The starting design is a 94-residue minibinder modelled against a eukaryotic ADP-ribosylation factor, a small GTPase that regulates membrane traffic.

Starting design: MEIEVFVFRENDDTYRIEMYEDGEPKYIPLKLPDPDEEDILNTIVTEFLRRGWTLVSIEGSDEDNVIVYKLRFRKKDDDGDLENLDAYIYFFEN

Target: MGNTFANLFKSFFGKKEMRILMVGLDAAGKTTILYKLKLGEIVTTIPTIGFNVETVEYKNISFTVWDVGGQDKIRPLWRHYFQNTQGLIFVVDSNDRERVTEAREELSRMLSEDELRDAVLLVFANKQDLPNAMNAAEITEKLGLHALRHRSWYIQATCATSGDGLYEGLDWLSNQLKNPK

A model of the two together, with the target as the first chain:
Amino acid sequence: MGNTFANLFKSFFGKKEMRILMVGLDAAGKTTILYKLKLGEIVTTIPTIGFNVETVEYKNISFTVWDVGGQDKIRPLWRHYFQNTQGLIFVVDSNDRERVTEAREELSRMLSEDELRDAVLLVFANKQDLPNAMNAAEITEKLGLHALRHRSWYIQATCATSGDGLYEGLDWLSNQLKNPK
Amino acid sequence: MEIEVFVFRENDDTYRIEMYEDGEPKYIPLKLPDPDEEDILNTIVTEFLRRGWTLVSIEGSDEDNVIVYKLRFRKKDDDGDLENLDAYIYFFEN
Repeated sequence: MGNTFANLFKSFFGKKEMRILMVGLDAAGKTTILYKLKLGEIVTTIPTIGFNVETVEYKNISFTVWDVGGQDKIRPLWRHYFQNTQGLIFVVDSNDRERVTEAREELSRMLSEDELRDAVLLVFANKQDLPNAMNAAEITEKLGLHALRHRSWYIQATCATSGDGLYEGLDWLSNQLKNPK
Repeated sequence: MEIEVFVFRENDDTYRIEMYEDGEPKYIPLKLPDPDEEDILNTIVTEFLRRGWTLVSIEGSDEDNVIVYKLRFRKKDDDGDLENLDAYIYFFEN
């Protein structure tokens, strides 16, 4: 018995601390995903006004979540959370064509951080249940994932409210973390 | 079920796309001027979508000057069961 999502990471228990960041624009579905993982109590920290951080800790693994696309002056505070980060989950609202370019800019900025250069990239193309949602290939194009080099990436169609796609994406992520290139 | 798609650059402006299904080559015509990897990828995805598949995920990587995409598609068969198709797409530089 045990949590299905926690079992994906069981080979990492009892080792060095690991942080998995989950970021994206507001309203992309990050908090819903965090609740669906059922890993424990979500703790909210507010380092400064306008920067809310949600964290769930399960053994030596921390899932840390915040909205990107805020004011430039809070971005230096993000670096506190880059330490011990080996997985980056970027959540995008597949139905929000108006903001997908903003999402690309924020993703690109994150991937340029020195502390994240070796982080494995998982993208959740969320809200795929909506009839006009961009499919995973369209999101790949809009986010510029096709141009990434020396970084394996994976984009998964998801519906956070039903949980569809979450296991498959996290399974890929955990396997990448076990067998780094 | 696995399918391999090979993308060969024949010269500066032309590509040949070979798809192998059950050991037999199939060809996907490319009609775009000055296509890039994204254009070719979208052409391949569109072909599977036209066959009734739904795109579930894409994995991207590069090794030894070969760019590799793994696409996973799903479709319901006649019995209502989910059928998976993995398409491996290889881009070769000349």

All the structures and outcomes described here are computed predictions, and none has been measured in an experiment.

The binder lays its strand 3 alongside a strand of the target. Backbone hydrogen bonds join binder V56, I58 and G60 to target A157, I155 and W153, respectively. Side chains build on this pairing: binder S57 and E59 lie against target Y154, with E59 also reaching W172, while binder L55 and I58 meet a largely nonpolar patch around target A137.

Helix 1 of the binder covers the neighboring target helices, setting V45 against target A137 and E38 against target E141 and H146. From strand 4, binder Y69 contacts target H146 and W153. Binder E37, D62 and I67 gather around R149, in a target loop.

Each trial mutates the best design so far, called the parent, and is compared with it. Mutations always refer to the binder.

## Trial 1: I58V and R74H

If the binder takes on I58V and R74H, its engagement with the target is predicted to be greatly impaired. In the parent, I58 sits in the middle of the paired strand, with its side chain against target A137, W153 and I155. R74, on strand 4, only grazes target E168.

The variant cannot be placed on the target with confidence, so its contacts are unknown. Valine is one carbon smaller than isoleucine and may underfill the hydrophobic patch, but its effect cannot be separated from that of R74H. The starting design remains the parent.

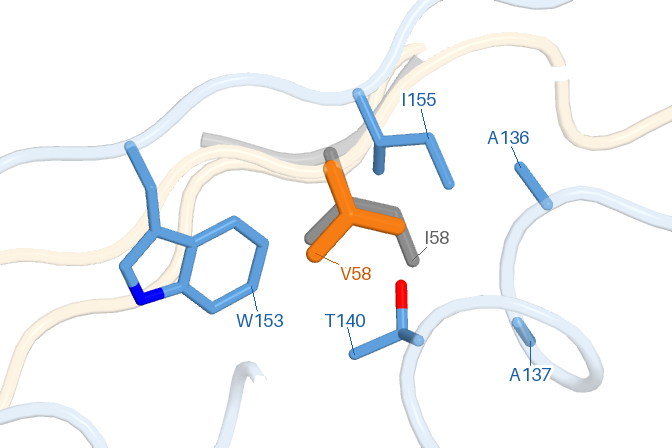
I58V is overlaid on the parent's pose near target A137, W153 and I155, with the old side chain in gray, the new one in orange and target residues in blue. Only one of the repeated predictions is pictured each time, with dashes for its possible hydrogen bonds; only those that persist from model to model count as bonds in the text.

## Trial 2: L49Y and V56E

L49Y and V56E leave the binder's predicted hold on the target looser than the parent's. On helix 1, Y49 rests against target N135, which leucine only brushed. On strand 3, E56 keeps the backbone hydrogen bond to target A157.

These contacts do not explain the loss. One possibility is that glutamate brings negative charge too near target D164, though the bulky tyrosine could also be responsible. Neither mutation is kept.

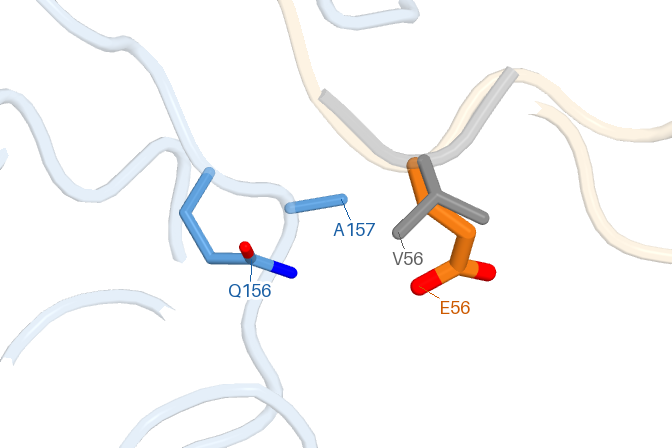
V56E is shown beside target Q156 and A157.

## Trial 3: M19L, L49I, V56R and Y69F

The combination of M19L, L49I, V56R and Y69F is worth a look, because it improves predicted binding. R56 preserves the strand pairing with target A157 and adds a hydrogen bond involving the backbone with target Q156, plus a salt bridge to target D164. F69, lacking tyrosine's hydroxyl, gives up a hydrogen bond to the backbone of target H146, but its ring lies against both H146 and W153. I49 only skims target N135, as leucine did, and position 19 on strand 2 makes no lasting contact before or after.

A preference for positive charge near target D164 would fit both this result and that of V56E, although neither trial isolates position 56. All four mutations pass into the new parent.

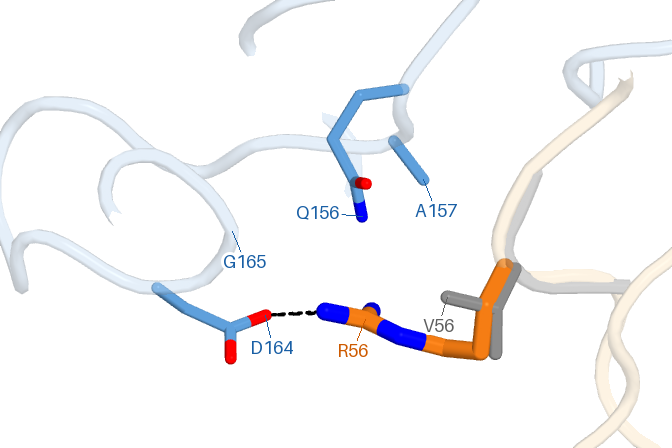
V56R is shown with target Q156, A157, D164 and G165.

## Trial 4: E59V and D62Y

Compared with the parent, the predicted binding outcome for E59V and D62Y is a loss. Both positions are on strand 3. E59 lies along target Y154 and W172 and hydrogen bonds to W172, whereas the shorter valine reaches only Y154. Y62 still leans on target R149 but lacks aspartate's hydrogen bond to the backbone of target H150.

Binder S57 also loses its hydrogen bond to target Y154, while binder R74 gains a salt bridge with target E168. The polar contacts lost along the strand probably outweigh that gain. The parent is unchanged.

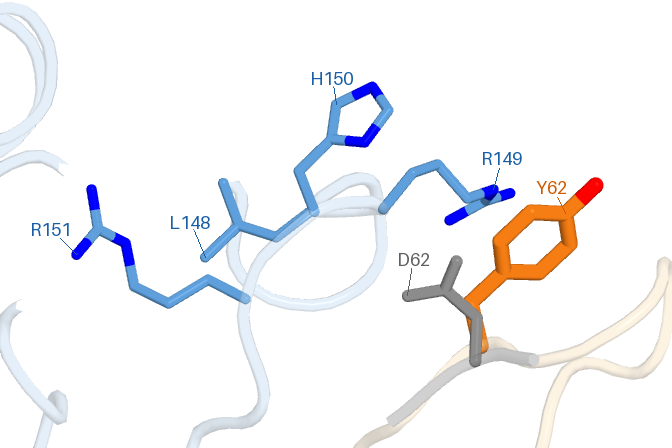
D62Y is shown next to target L148, R149, H150 and R151.

## Trial 5: E37N, S57E, E59F and F69V

As far as predicted binding goes, the set E37N, S57E, E59F and F69V is strongly detrimental. No reliable pose emerges, so we can reason only from the parent. E37N removes the charge that pairs with target R149. S57E puts a longer, charged side chain where serine fits against target Y154 and Q156. Phenylalanine at 59 cannot reproduce the hydrogen bond to target W172, and valine at 69 offers less surface to target H146 and W153. Any of these could contribute, and none is carried forward.

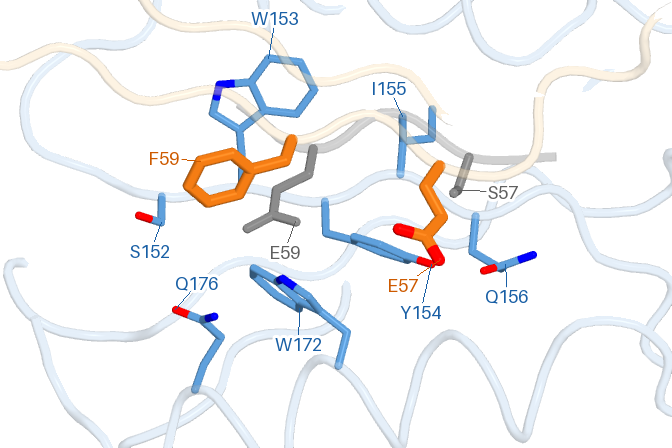
E59F and S57E are overlaid on the parent's pose near target Y154, Q156 and W172.

## Trial 6: E37K, E38K, I58F and E59I

With E37K, E38K, I58F and E59I, the binder's engagement with the target is expected to be severely impaired. Again the modelled complex is too uncertain to read contacts from.

On helix 1, lysine at 38 might suit the nearby target E141, but lysine at 37 would face the positive target R149. On strand 3, phenylalanine may be too large for the space I58 fills, and isoleucine at 59 has no side-chain acceptor for target W172. A helpful mutation could easily be hidden in such a group. All four are dropped.

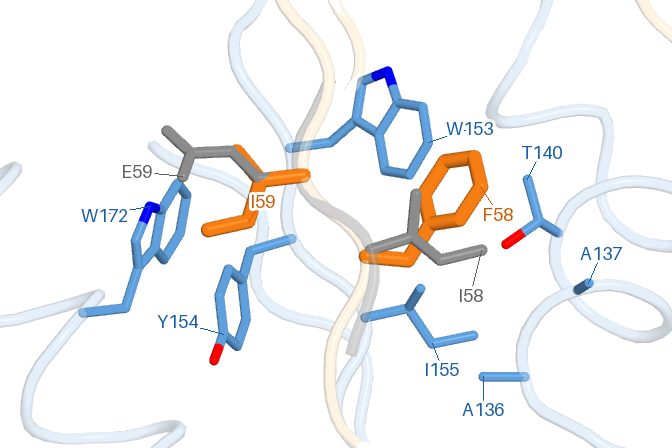
I58F and E59I are overlaid on the parent's pose among target A137, W153, Y154, I155 and W172.

## Trial 7: S57Q

S57Q leaves the modelled hold on the target much looser than the parent's. Serine hydrogen bonds to target Y154 and nestles against Y154 and Q156, while the glutamine variant has no dependable placement on the target.

Because this mutation comes alone, the effect belongs to position 57. Glutamine can also form hydrogen bonds, so polarity is evidently not enough. The site probably needs a short side chain with its polar group close to the backbone. S57 stays.

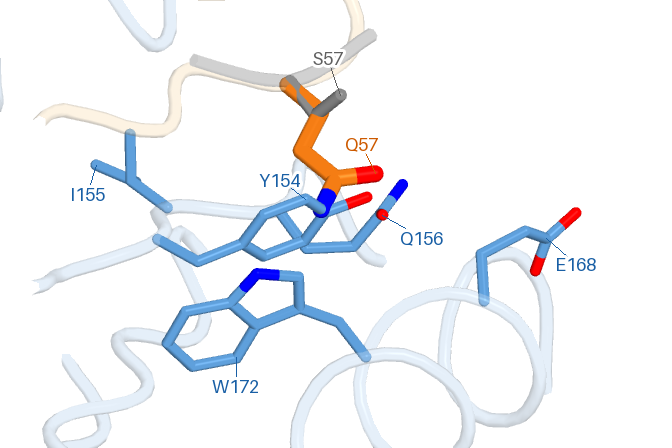
S57Q is overlaid on the parent's pose near target Y154, Q156, E168 and W172.

## Trial 8: Y27D

Y27D deserves attention, because it improves computed binding. Position 27 lies in a binder loop, and neither tyrosine nor aspartate makes a persistent contact with the target. Elsewhere, binder R74 gains a salt bridge with target E168.

The effect appears to be indirect, and the contacts do not show how it arises. The same salt bridge accompanies a loss in trial 4, so it does not ensure improvement. Y27D joins the parent.

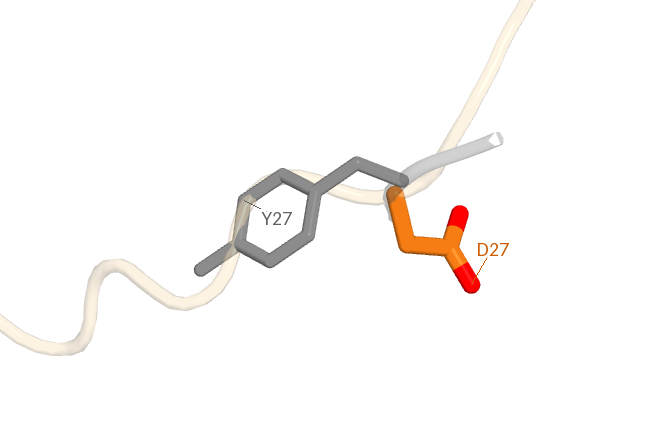
Y27D is shown with no target residue close enough to be drawn.

## Trial 9: S57L

For S57L, the predicted binding outcome relative to the parent is a large loss. Leucine lacks the hydroxyl that bonds to target Y154, and it brings a branched side chain to the spot beside Y154 and Q156. The variant yields no trustworthy pose.

A polar and a nonpolar replacement have now each fared badly alone. Both are larger than serine, which suggests that crowding, loss of a precisely placed hydrogen bond, or both disturb the strand pairing. The parent keeps serine.

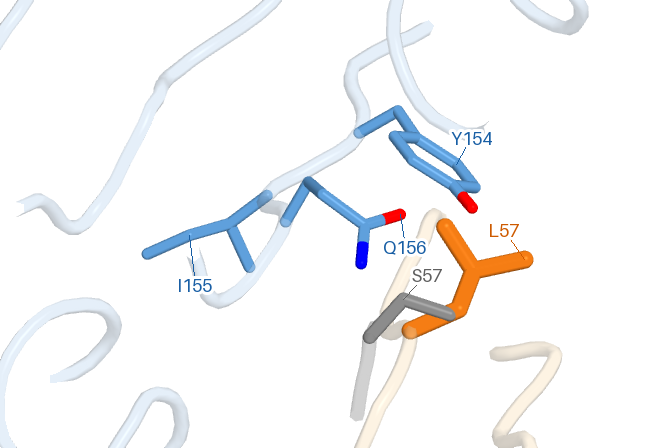
S57L is overlaid on the parent's pose beside target Y154, I155 and Q156.

## Trial 10: E10L, E37D, L41A and I67Q

In terms of predicted binding, E10L, E37D, L41A and I67Q together are detrimental. D37 keeps the negative charge but has less reach, and the salt bridge with target R149 dwindles to a glancing contact. Q67 exchanges isoleucine's nonpolar contact with R149 for hydrogen bonds to that residue and to the backbone of target H146.

On helix 1, position 41 trades a faint contact with target T140 for one with H146, while position 10 on strand 1 stays out of the interface. The bridge from binder R74 to target E168 also disappears. The new hydrogen bonds apparently do not make up for the losses, and the parent stands.

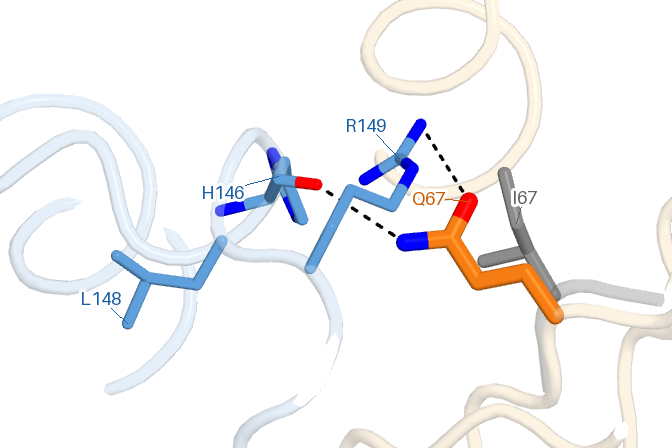
I67Q is shown with target H146, L148 and R149.

## Trial 11: E37D, V45F, S57Y and F69S

If the binder adopts E37D, V45F, S57Y and F69S, its engagement is predicted to be far weaker. D37 rests against target H146 and forms no bridge to R149. Y57 still contacts target Y154 and Q156, but without serine's hydrogen bond. S69 loses the ring's contact with target W153 and scarcely reaches H146.

Some contacts are added: F45 spans target N135 and A137, and binder L41 meets target H146. Added contact need not mean a better fit. The result agrees with the other replacements of S57, though the blame cannot be assigned to one mutation here. None is retained.

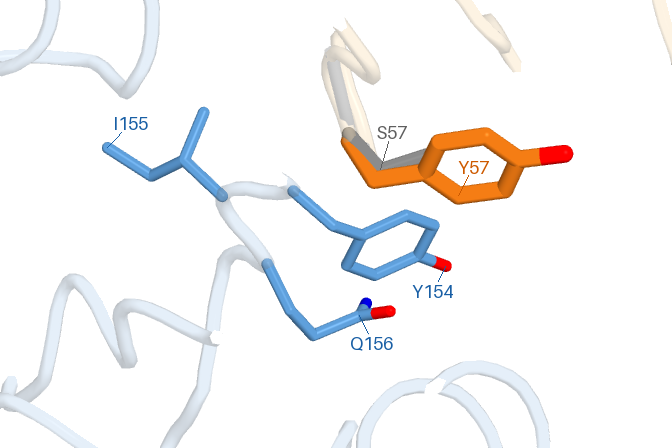
S57Y is shown beside target Y154, I155 and Q156.

## Trial 12: E37L

E37L leaves the binder's predicted hold about as it was. The salt bridge to target R149 is gone, and leucine makes only light contact with target H146 and R149.

This single mutation suggests that the bridge contributes little overall, perhaps because pairing two charges also costs them favorable contact with water. It also cautions against attributing the losses in trials 5, 6, 10 and 11 to that missing bridge. With no clear gain, the parent keeps E37.

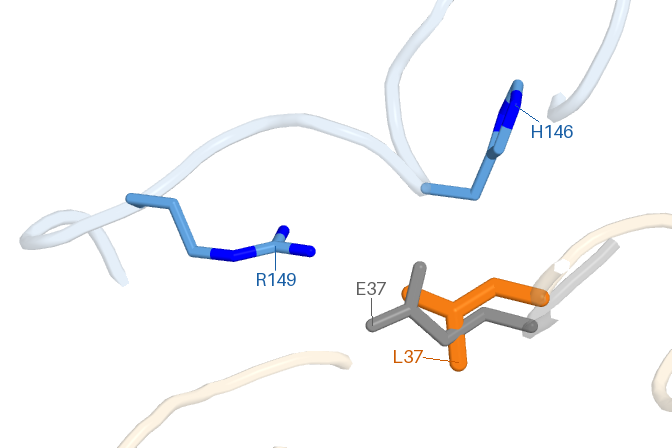
E37L is shown near target H146 and R149.

## Trial 13: E38A and V45A

The pair E38A and V45A merits a look, because it improves modelled binding. In the parent, E38 holds a negative charge close to target E141. Alanine removes that charge while fitting against E141 and H146. A45 retains only a trace of valine's contact with target A137.

Other parts of helix 1 now engage, with binder L41 against target T140 and binder N42 against target A137. Binder D39 comes near target E141, creating another like-charge pairing. Smaller side chains and relief of the repulsion at 38 plausibly let the helix seat better, though the two mutations are not tested separately. Both enter the parent.

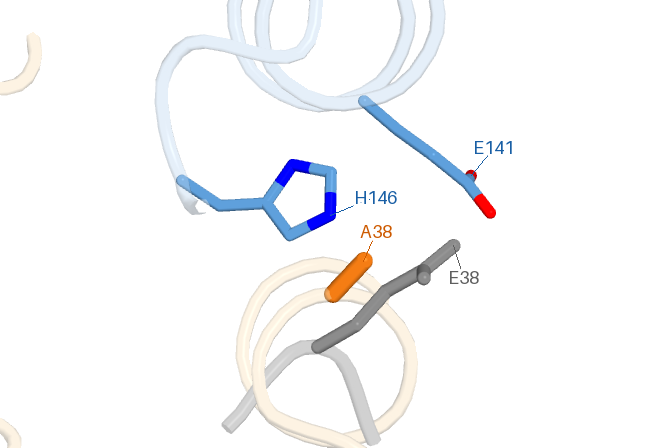
E38A is shown with target E141 and H146.

## Trial 14: A87S

Set against the parent, the computed binding outcome for A87S is a loss. Position 87 is on strand 5 and has no stable target contact as either residue. Even so, three contacts disappear: binder L41 with target T140, binder I58 with target A136, and binder D62 with target R149. Binder R9 also approaches the similarly charged target R149.

The added hydroxyl may disturb the binder's own packing and shift its binding face, but the contacts do not establish this. A87 is retained.

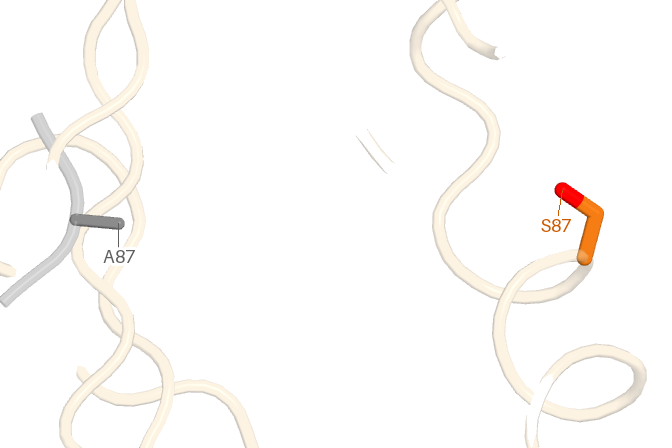
A87S is shown with the parent overlaid on the variant's pose and no target residue near enough to be drawn.

## Trial 15: I40L, L55I, S61D and I67E

Where predicted binding is concerned, the set I40L, L55I, S61D and I67E is detrimental. On strand 3, I55 contacts target N135 in place of the A136 and A137 that leucine covered. D61 lies against target S152 and hydrogen bonds to it, where serine hardly reached. E67 stays against target R149 and adds a salt bridge. Position 40, on helix 1, has no regular contact in either form.

Meanwhile, binder L41 and I49 lose their contacts with target T140 and N135, and binder N42 loses a hydrogen bond to the backbone of target E138. Poorer seating of helix 1 and position 55 may outweigh the new polar contacts. These mutations are not kept.

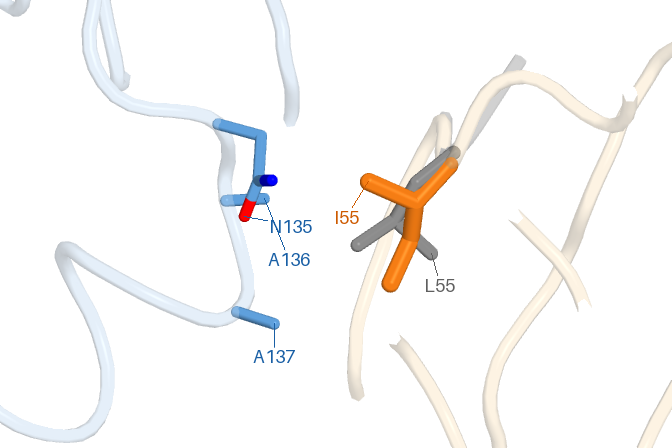
L55I is shown beside target N135, A136 and A137.

## The final design and what the target favors

The best design is the one from trial 13, carrying M19L, Y27D, E38A, V45A, L49I, V56R and Y69F. It is predicted to bind far better than the starting design, and its interface is modelled with confidence.

Final design: MEIEVFVFRENDDTYRIELYEDGEPKDIPLKLPDPDEADILNTIATEFIRRGWTLRSIEGSDEDNVIVFKLRFRKKDDDGDLENLDAYIYFFEN

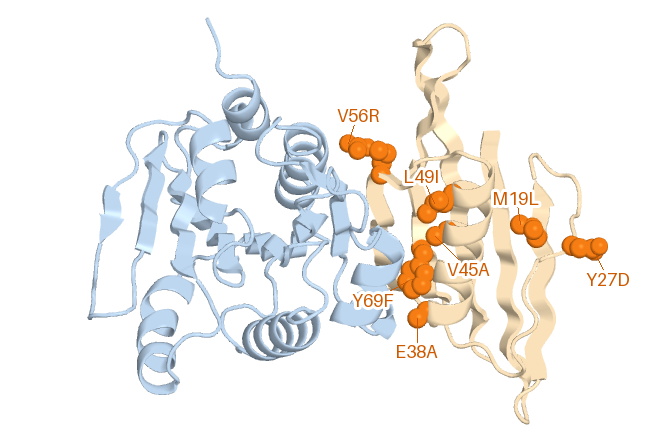
The whole final complex is shown with the target in pale blue, the binder in pale orange and the side chains that differ from the start as orange spheres.

The predictions favor a binder strand paired with target W153 through A157. The clearest requirement is serine at binder position 57, hydrogen bonded to target Y154: every variant with a larger residue there fares far worse. Evidence for its neighbors comes from combined mutations and is less direct. It points to leucine at 55 over target A136 and A137, arginine at 56 for target D164, isoleucine at 58 against target W153 and I155, glutamate at 59 for target W172, and aspartate at 62 for the backbone of target H150.

Beside that strand, the predictions favor small, uncharged residues at binder positions 38 and 45, with binder L41 and N42 meeting the target helix from A137 to E141. They also favor an aromatic ring at 69 against target H146 and W153, and isoleucine at 67 against target R149. The salt bridge from binder E37 appears dispensable.

The models suggest avoiding bulk at 57, resizing I58, placing acidic side chains directly against target E141 or D164, and adding polar contacts at the expense of existing packing. Positions outside the interface matter too, with aspartate favored over tyrosine at 27 and alanine over serine at 87.